User: The target is the MmcQ/YjbR family DNA-binding protein from the Rhizobium/Agrobacterium group.

Target sequence: MRTEDLEKWAMSLPGAVESAHFGKRDFRVGKRIFMSLPEAGRAVVKFTPDQQKLFLETEPGVCAAVPGGWGAKGWTSVYFADAEEDIIGHVMETAWRNVAPKGLLKPAHQAE

Starting antibody Fv, numbered sequentially along each chain: VH: QVQLQQSGAELVKPGASVKLSCKASGYTFTSYDINWVRQRPEQGLEWIGWIRPSNGNTQYNEKFKGKATLTTDTSSSTAYMQLSRLTSEDSAVYFCARSRPFGALQYWGQGTLVTVSA VL: DIVMTQSPATLSVTPGDRVSLSCRASQSILARLHWYQQKSHESPRLLIKYGFLRASGIPSRFSGSGSGSDFTLSINSVEPEDVGVYYCQNTYTLPLTFGAGTKLELK

Computed backbone of the complex, before any changes:
Amino acid sequence: MRTEDLEKWAMSLPGAVESAHFGKRDFRVGKRIFMSLPEAGRAVVKFTPDQQKLFLETEPGVCAAVPGGWGAKGWTSVYFADAEEDIIGHVMETAWRNVAPKGLLKPAHQAE
Amino acid sequence: QVQLQQSGAELVKPGASVKLSCKASGYTFTSYDINWVRQRPEQGLEWIGWIRPSNGNTQYNEKFKGKATLTTDTSSSTAYMQLSRLTSEDSAVYFCARSRPFGALQYWGQGTLVTVSA
Amino acid sequence: DIVMTQSPATLSVTPGDRVSLSCRASQSILARLHWYQQKSHESPRLLIKYGFLRASGIPSRFSGSGSGSDFTLSINSVEPEDVGVYYCQNTYTLPLTFGAGTKLELK
């Protein structure tokens, strides 16, 4: 997946806006970051620790914990260039749901 | 090279059952879902359901519960759909298609024509 | 169930035309919208996934746009082999649903 496609996908999520921190681009909803782009080919998303564990087990070639204390809190590197788009979509939507305001959340598998 | 090869056309009488097959090749069968889609003559596409070969879990469109039963045989990389108590309204082409969970239907079988006739 | 409404039902075109096909979901489906082409007597073929990503091997004249509930498939210069029916599909929630299709035909 090209970086331009990742960016377009992030901006398609409800309430998503592009911003920056420390000169690095990020994507936010409700003022909270759900994805950042610290360098070419690598995104960083915030998972809960349980979500991170699952993705590390199921997608070890795509997801890796950020080193140190940030990784322990659930911050996860995502290597999107050669990853299947279905995996990247699931990663991005999971991160977005973790920080989206309640008014934007509609369950994928539940009634309203 | 991913392929989904479906069984041949079926001509059956009302009230009968039929079991359609979809043989997968070119990928790890247990890593993807197999979806089934109906297309009646001169009509659109209807999702019947999917089966996850890794654990046998299924999801059905409510419209097809009791009509369709999805199974797999992982040793032969084959998905099956049994259609029960056939009527003329079940006459259609039936496709199998591969997806990730909630992903696009990227690879399709060639379709199996089922004709229900007295 | 999420209803997918496609318009127009039929579109008559001349080769070289730029055309747009509309798909509207009855509620937001995020980017979980896919486009398929079905030529006469063939299986459907995936064209666009997740609203805008071209599937492998699909010509660049095909593009997708939109998100949430309003989606568009565009063909920037129609070719004679593009004749067929185009379906959009929801994969956001169960049951997975298709639109009724837009038939693209030559004048």

Reply: All structures and binding outcomes here are predictions from computed complexes, not measurements.

User: What does light-chain Y50T/F52L do?

Reply: In CDR-L2, Y50 lies against target W9 and hydrogen-bonds to D86, while F52 rests on target D5, K8 and W9. Predicted affinity falls sharply, and the model finds no reliable pose. Smaller side chains probably cover W9 poorly, though neither replacement can be singled out.

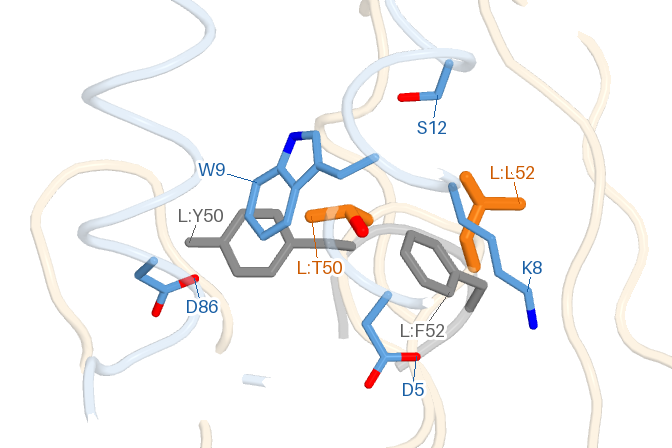
Light-chain Y50T/F52L near target W9 and D86, with old side chains gray, new ones orange and target residues blue. Dashes in these pictures mark polar contacts in a single prediction; the text follows the consensus of the predictions, so the two can differ.

User: And light-chain L53R?

Reply: L53 sits against target D5, W9 and E85. This design is far less likely to bind, by the model, and its placement is uncertain. Despite the nearby acids, arginine may be too long and polar beside W9.

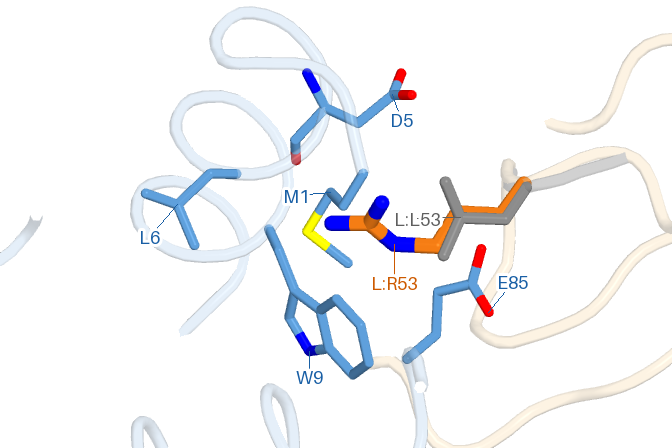
Light-chain L53R laid onto the earlier pose, near target D5, W9 and E85.

User: What about light-chain F52I?

Reply: This replaces only the ring on target D5, K8 and W9. The predicted effect is strongly negative, with no dependable pose. Isoleucine is also hydrophobic, so phenylalanine's flat shape seems to matter.

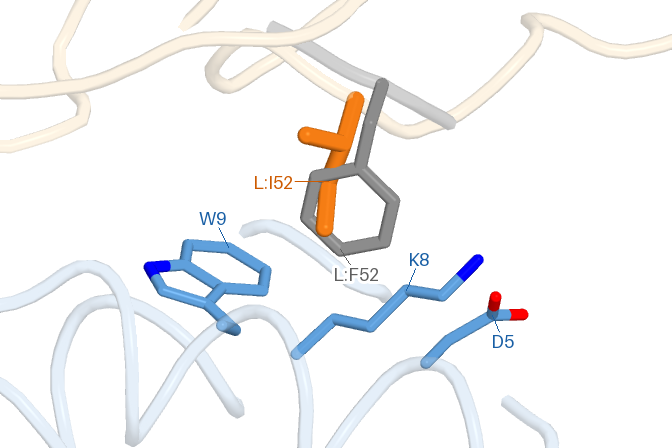
Light-chain F52I beside target D5, K8 and W9.

User: How does light-chain R32K fare?

Reply: R32, in CDR-L1, leans on target E93 and forms a salt bridge with it. Predicted affinity holds steady. Lysine keeps the bridge, so either cation appears to serve. The starting design remains the current lead.

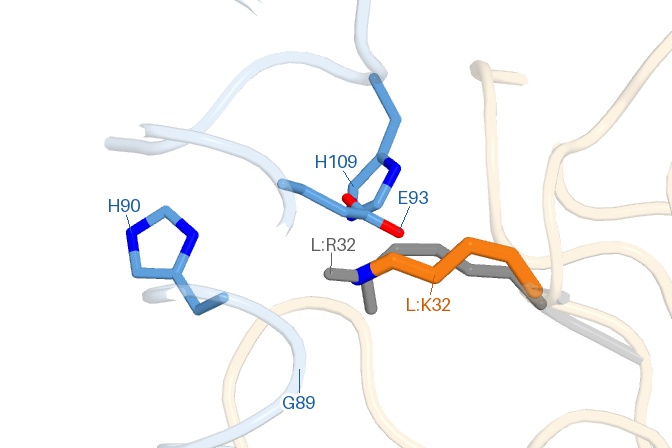
Light-chain R32K near target H90 and E93.

User: And light-chain Q27K?

Reply: Q27, in CDR-L1, has no lasting contact with the target. The replacement is predicted to diminish binding. Lysine finds no partner either, so contacts do not explain the drop.

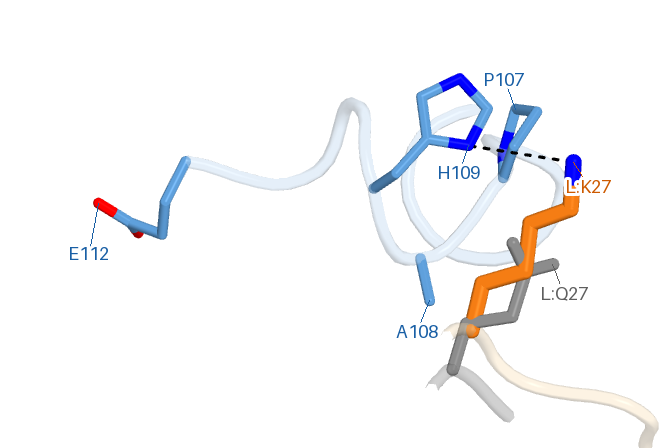
Light-chain Q27K with target P107, H109 and E112.

User: What happens with light-chain A31L?

Reply: A31, in CDR-L1, only grazes target W9 and S12. Predicted affinity rises, making this the current lead. Leucine settles against both, although light-chain S67 loses touch with S12. The larger hydrophobic side chain probably fills spare room beside the tryptophan.

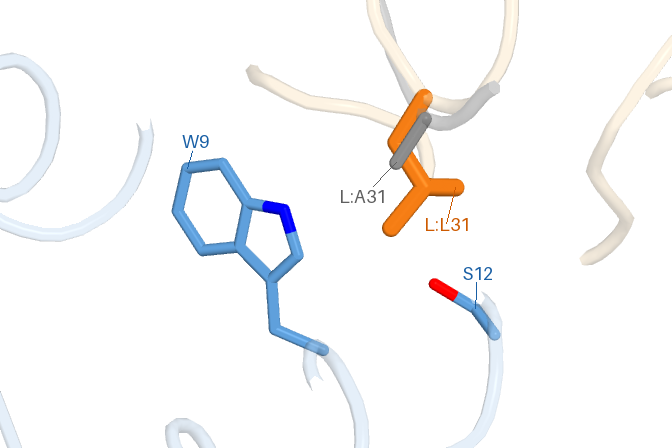
Light-chain A31L beside target W9 and S12.

User: Next, light-chain Y50F/F52R?

Reply: Both original rings contact target W9, and Y50 hydrogen-bonds to target D86. The pair is predicted to diminish binding greatly, leaving no trustworthy pose. Removing the hydroxyl could contribute, as could putting a positive charge near target K8.

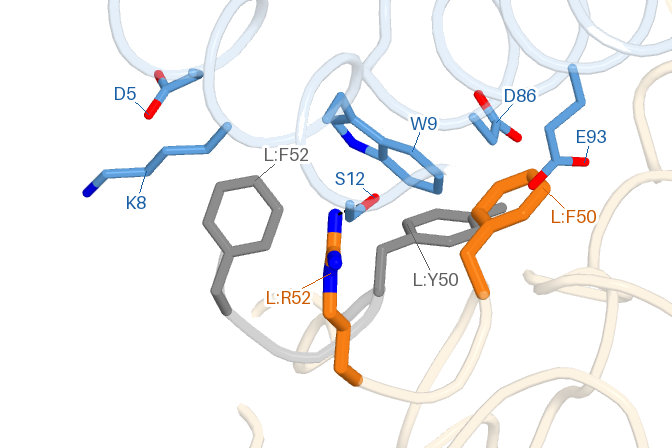
Light-chain Y50F/F52R near target K8, W9 and D86.

User: What about heavy-chain G103K?

Reply: G103, in CDR-H3, just brushes target D86. Predicted affinity falls steeply. Lysine forms a salt bridge with D86, but heavy-chain R100 loses its contact there, and heavy-chain Y32 loses its hydrogen bond to target E84. The added bulk may displace useful neighbors.

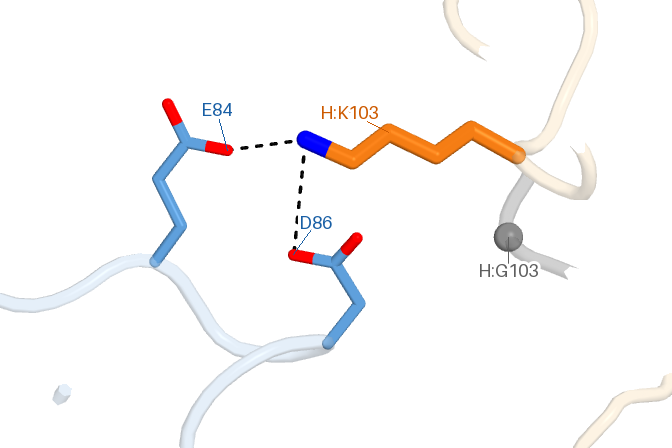
Heavy-chain G103K near target E84 and D86.

User: And light-chain S28Q?

Reply: S28, in CDR-L1, makes glancing contact with target K106. This design is more likely to bind, by the model, and becomes the current lead, with A31L retained. Glutamine skims target P14 as well as K106. Longer reach may help, but such faint contacts explain little.

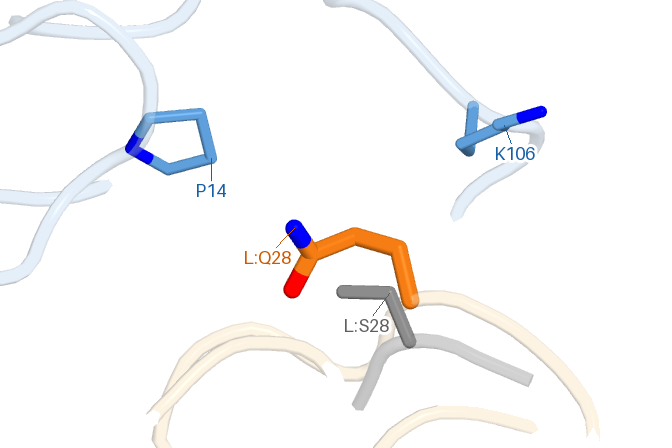
Light-chain S28Q near target P14 and K106.

User: What does light-chain F52Y do?

Reply: It adds a hydroxyl to the ring lying on target D5, K8 and W9. The predicted effect is heavily negative, and the model cannot place the antibody with confidence. Since isoleucine also fares badly, the site seems to need a close fit to a nonpolar ring.

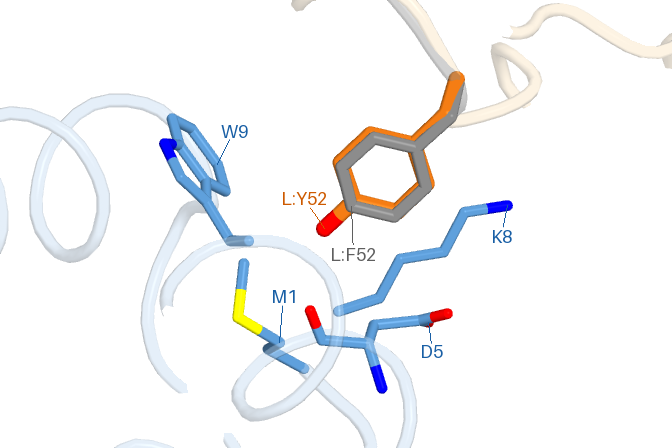
Light-chain F52Y laid onto the earlier pose, near target D5, K8 and W9.

User: How about light-chain Q27D/R32H?

Reply: Q27 has no stable partner, while R32 pairs with target E93. Together the replacements are predicted to boost binding, and both join the current lead. D27 forms a salt bridge with target K106, and H32 rests against E93 and hydrogen-bonds to it. An acid suiting the area around K106 would fit the earlier Q27K result, but neither replacement is tested alone.

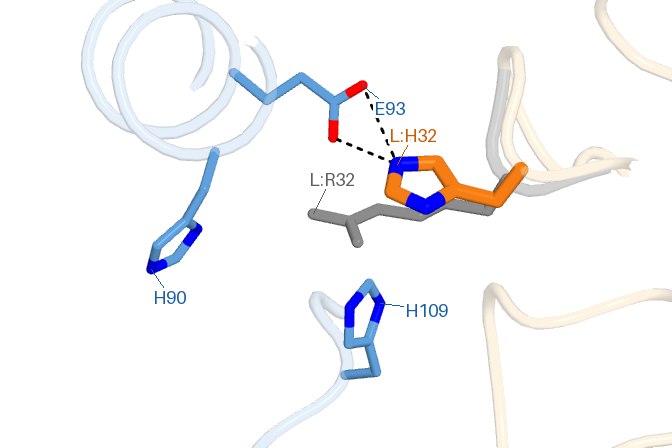
Light-chain R32H near target H90, E93 and H109.

User: And heavy-chain L105F with light-chain T93E?

Reply: L105, in CDR-H3, makes no persistent target contact, and T93, in CDR-L3, grazes target P107 and H109. The predicted effect is neutral, so the current lead stands. Neither new side chain engages the target, and light-chain L94 gains a contact with target Q110 to no evident benefit.

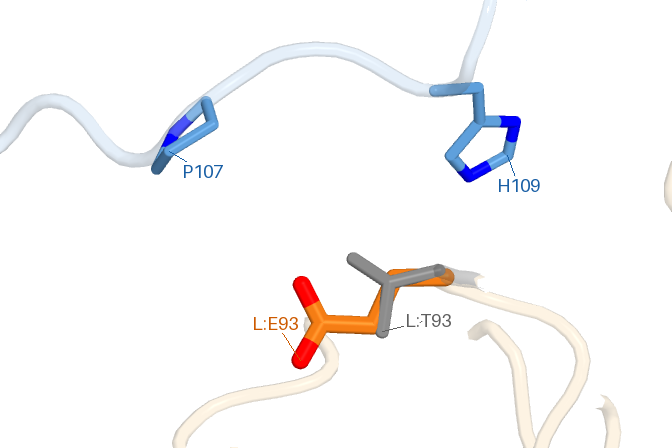
Light-chain T93E near target P107 and H109.

User: What about light-chain T93E alone?

Reply: It replaces the same threonine near target P107 and H109. Predicted affinity is about the same, and the replacement is not kept. Glutamate now forms a salt bridge with target K106, which perhaps adds little because light-chain D27 already pairs with that lysine in the current lead.

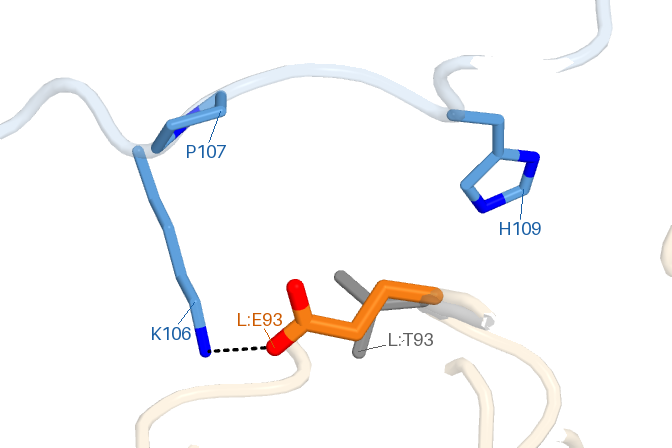
Light-chain T93E near target K106, P107 and H109.

User: How does light-chain K49M/L53V fare?

Reply: Framework residue K49 forms a salt bridge with target E85, and L53 contacts target D5, W9 and E85. This design is much less likely to bind, by the model, and has no convincing pose. Methionine lacks the charge and valine has less reach, so either or both could be responsible.

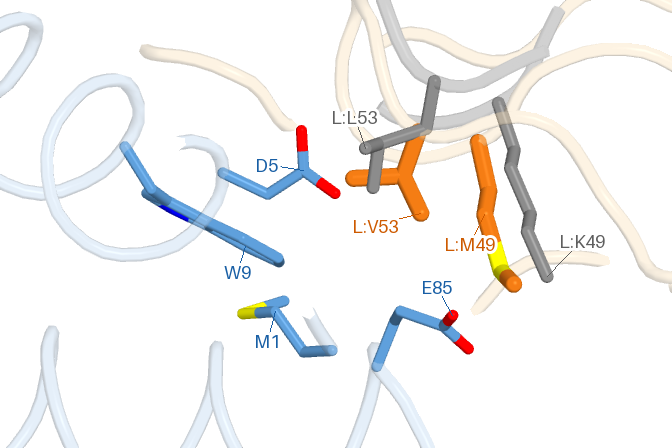
Light-chain K49M/L53V near target D5, W9 and E85.

User: And heavy-chain Q106R?

Reply: Q106, in CDR-H3, has no regular contact with the target. Predicted binding is essentially unchanged, so the current lead stays. Arginine makes no lasting contact either, and is probably too distant to matter.

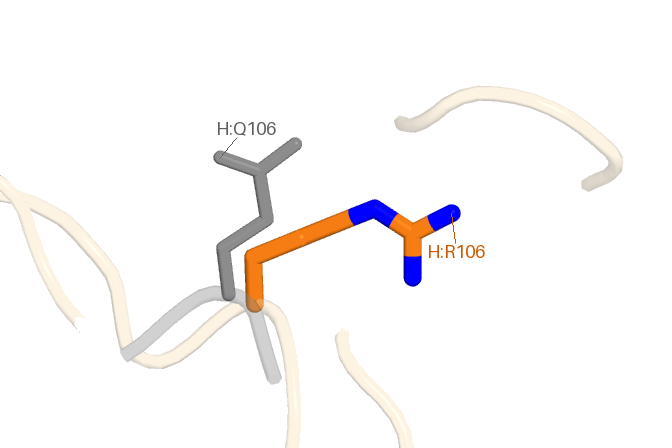
Heavy-chain Q106R, with no target residue close enough to draw.

User: What happens with heavy-chain R100Y?

Reply: R100, in CDR-H3, forms a salt bridge with target E84 and lies against D86. Predicted affinity stays level, and the current lead keeps arginine. Tyrosine hydrogen-bonds to target E59 and rests on D86 and I87. Heavy-chain F102 also gains contact with target E112, and light-chain Y92 with target H109. These gains plausibly offset the lost bridge.

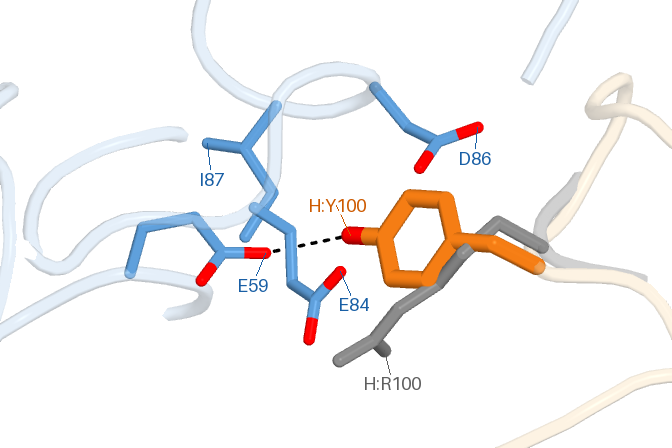
Heavy-chain R100Y among target E59, E84, D86 and I87.

User: And heavy-chain G103Q?

Reply: The glycine sits at the edge of contact with target D86. The predicted effect is negative. Glutamine touches and hydrogen-bonds to D86, but heavy-chain R100 loses its contact there, as it does with G103K. That suggests crowding, whatever the charge.

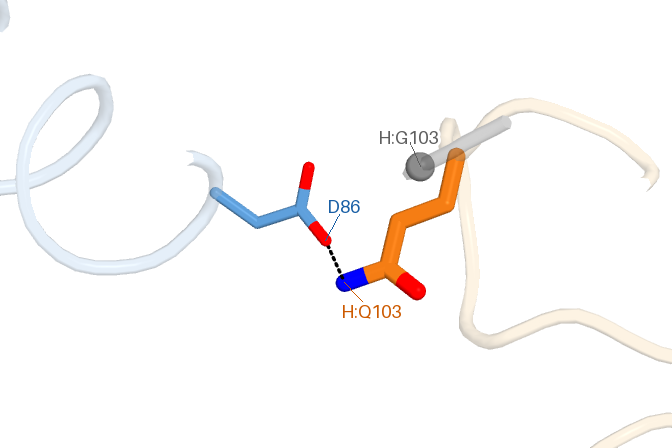
Heavy-chain G103Q beside target D86.

User: Which design is best overall, and what does this target want?

Reply: The best carries light-chain Q27D/S28Q/A31L/R32H. It is predicted to bind far better than the start, with a confidently modeled interface.

Its sequence is: VH: QVQLQQSGAELVKPGASVKLSCKASGYTFTSYDINWVRQRPEQGLEWIGWIRPSNGNTQYNEKFKGKATLTTDTSSSTAYMQLSRLTSEDSAVYFCARSRPFGALQYWGQGTLVTVSA VL: DIVMTQSPATLSVTPGDRVSLSCRASDQILLHLHWYQQKSHESPRLLIKYGFLRASGIPSRFSGSGSGSDFTLSINSVEPEDVGVYYCQNTYTLPLTFGAGTKLELK

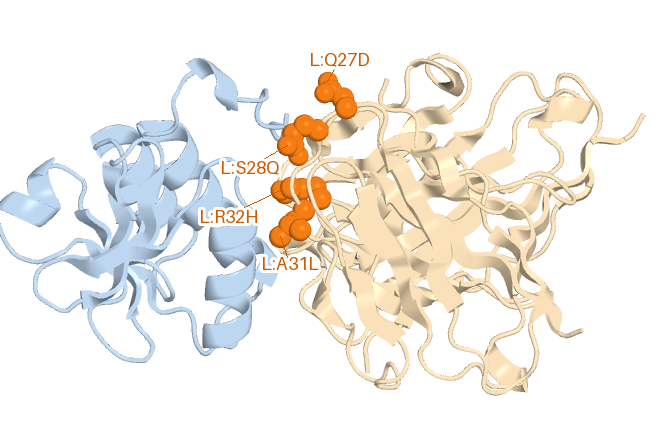
The final complex, with the target pale blue, the binder pale orange and side chains that differ from the start as orange spheres.

The predictions favor hydrophobic cover for target W9, supplied by light-chain L31, Y50, F52 and L53. Position 52 prefers phenylalanine even to tyrosine, and 53 prefers leucine to arginine. Light-chain Y50 and K49, which bond to target D86 and E85, look worth keeping, although they are only replaced in pairs with other residues.

Around that core, the model favors polar partners: light-chain H32 for target E93, and light-chain D27 and Q28 near target K106. Light-chain Y92 hydrogen-bonds to target R97, light-chain L30 rests on target P14 and E93, and heavy-chain W50 and F102 meet target A111, though none of these is varied. Heavy-chain 100 accepts arginine or tyrosine beside target D86.

The predictions argue against disturbing CDR-L2, placing lysine at light-chain 27 or enlarging heavy-chain G103, where a new bond to target D86 comes at the expense of existing contacts.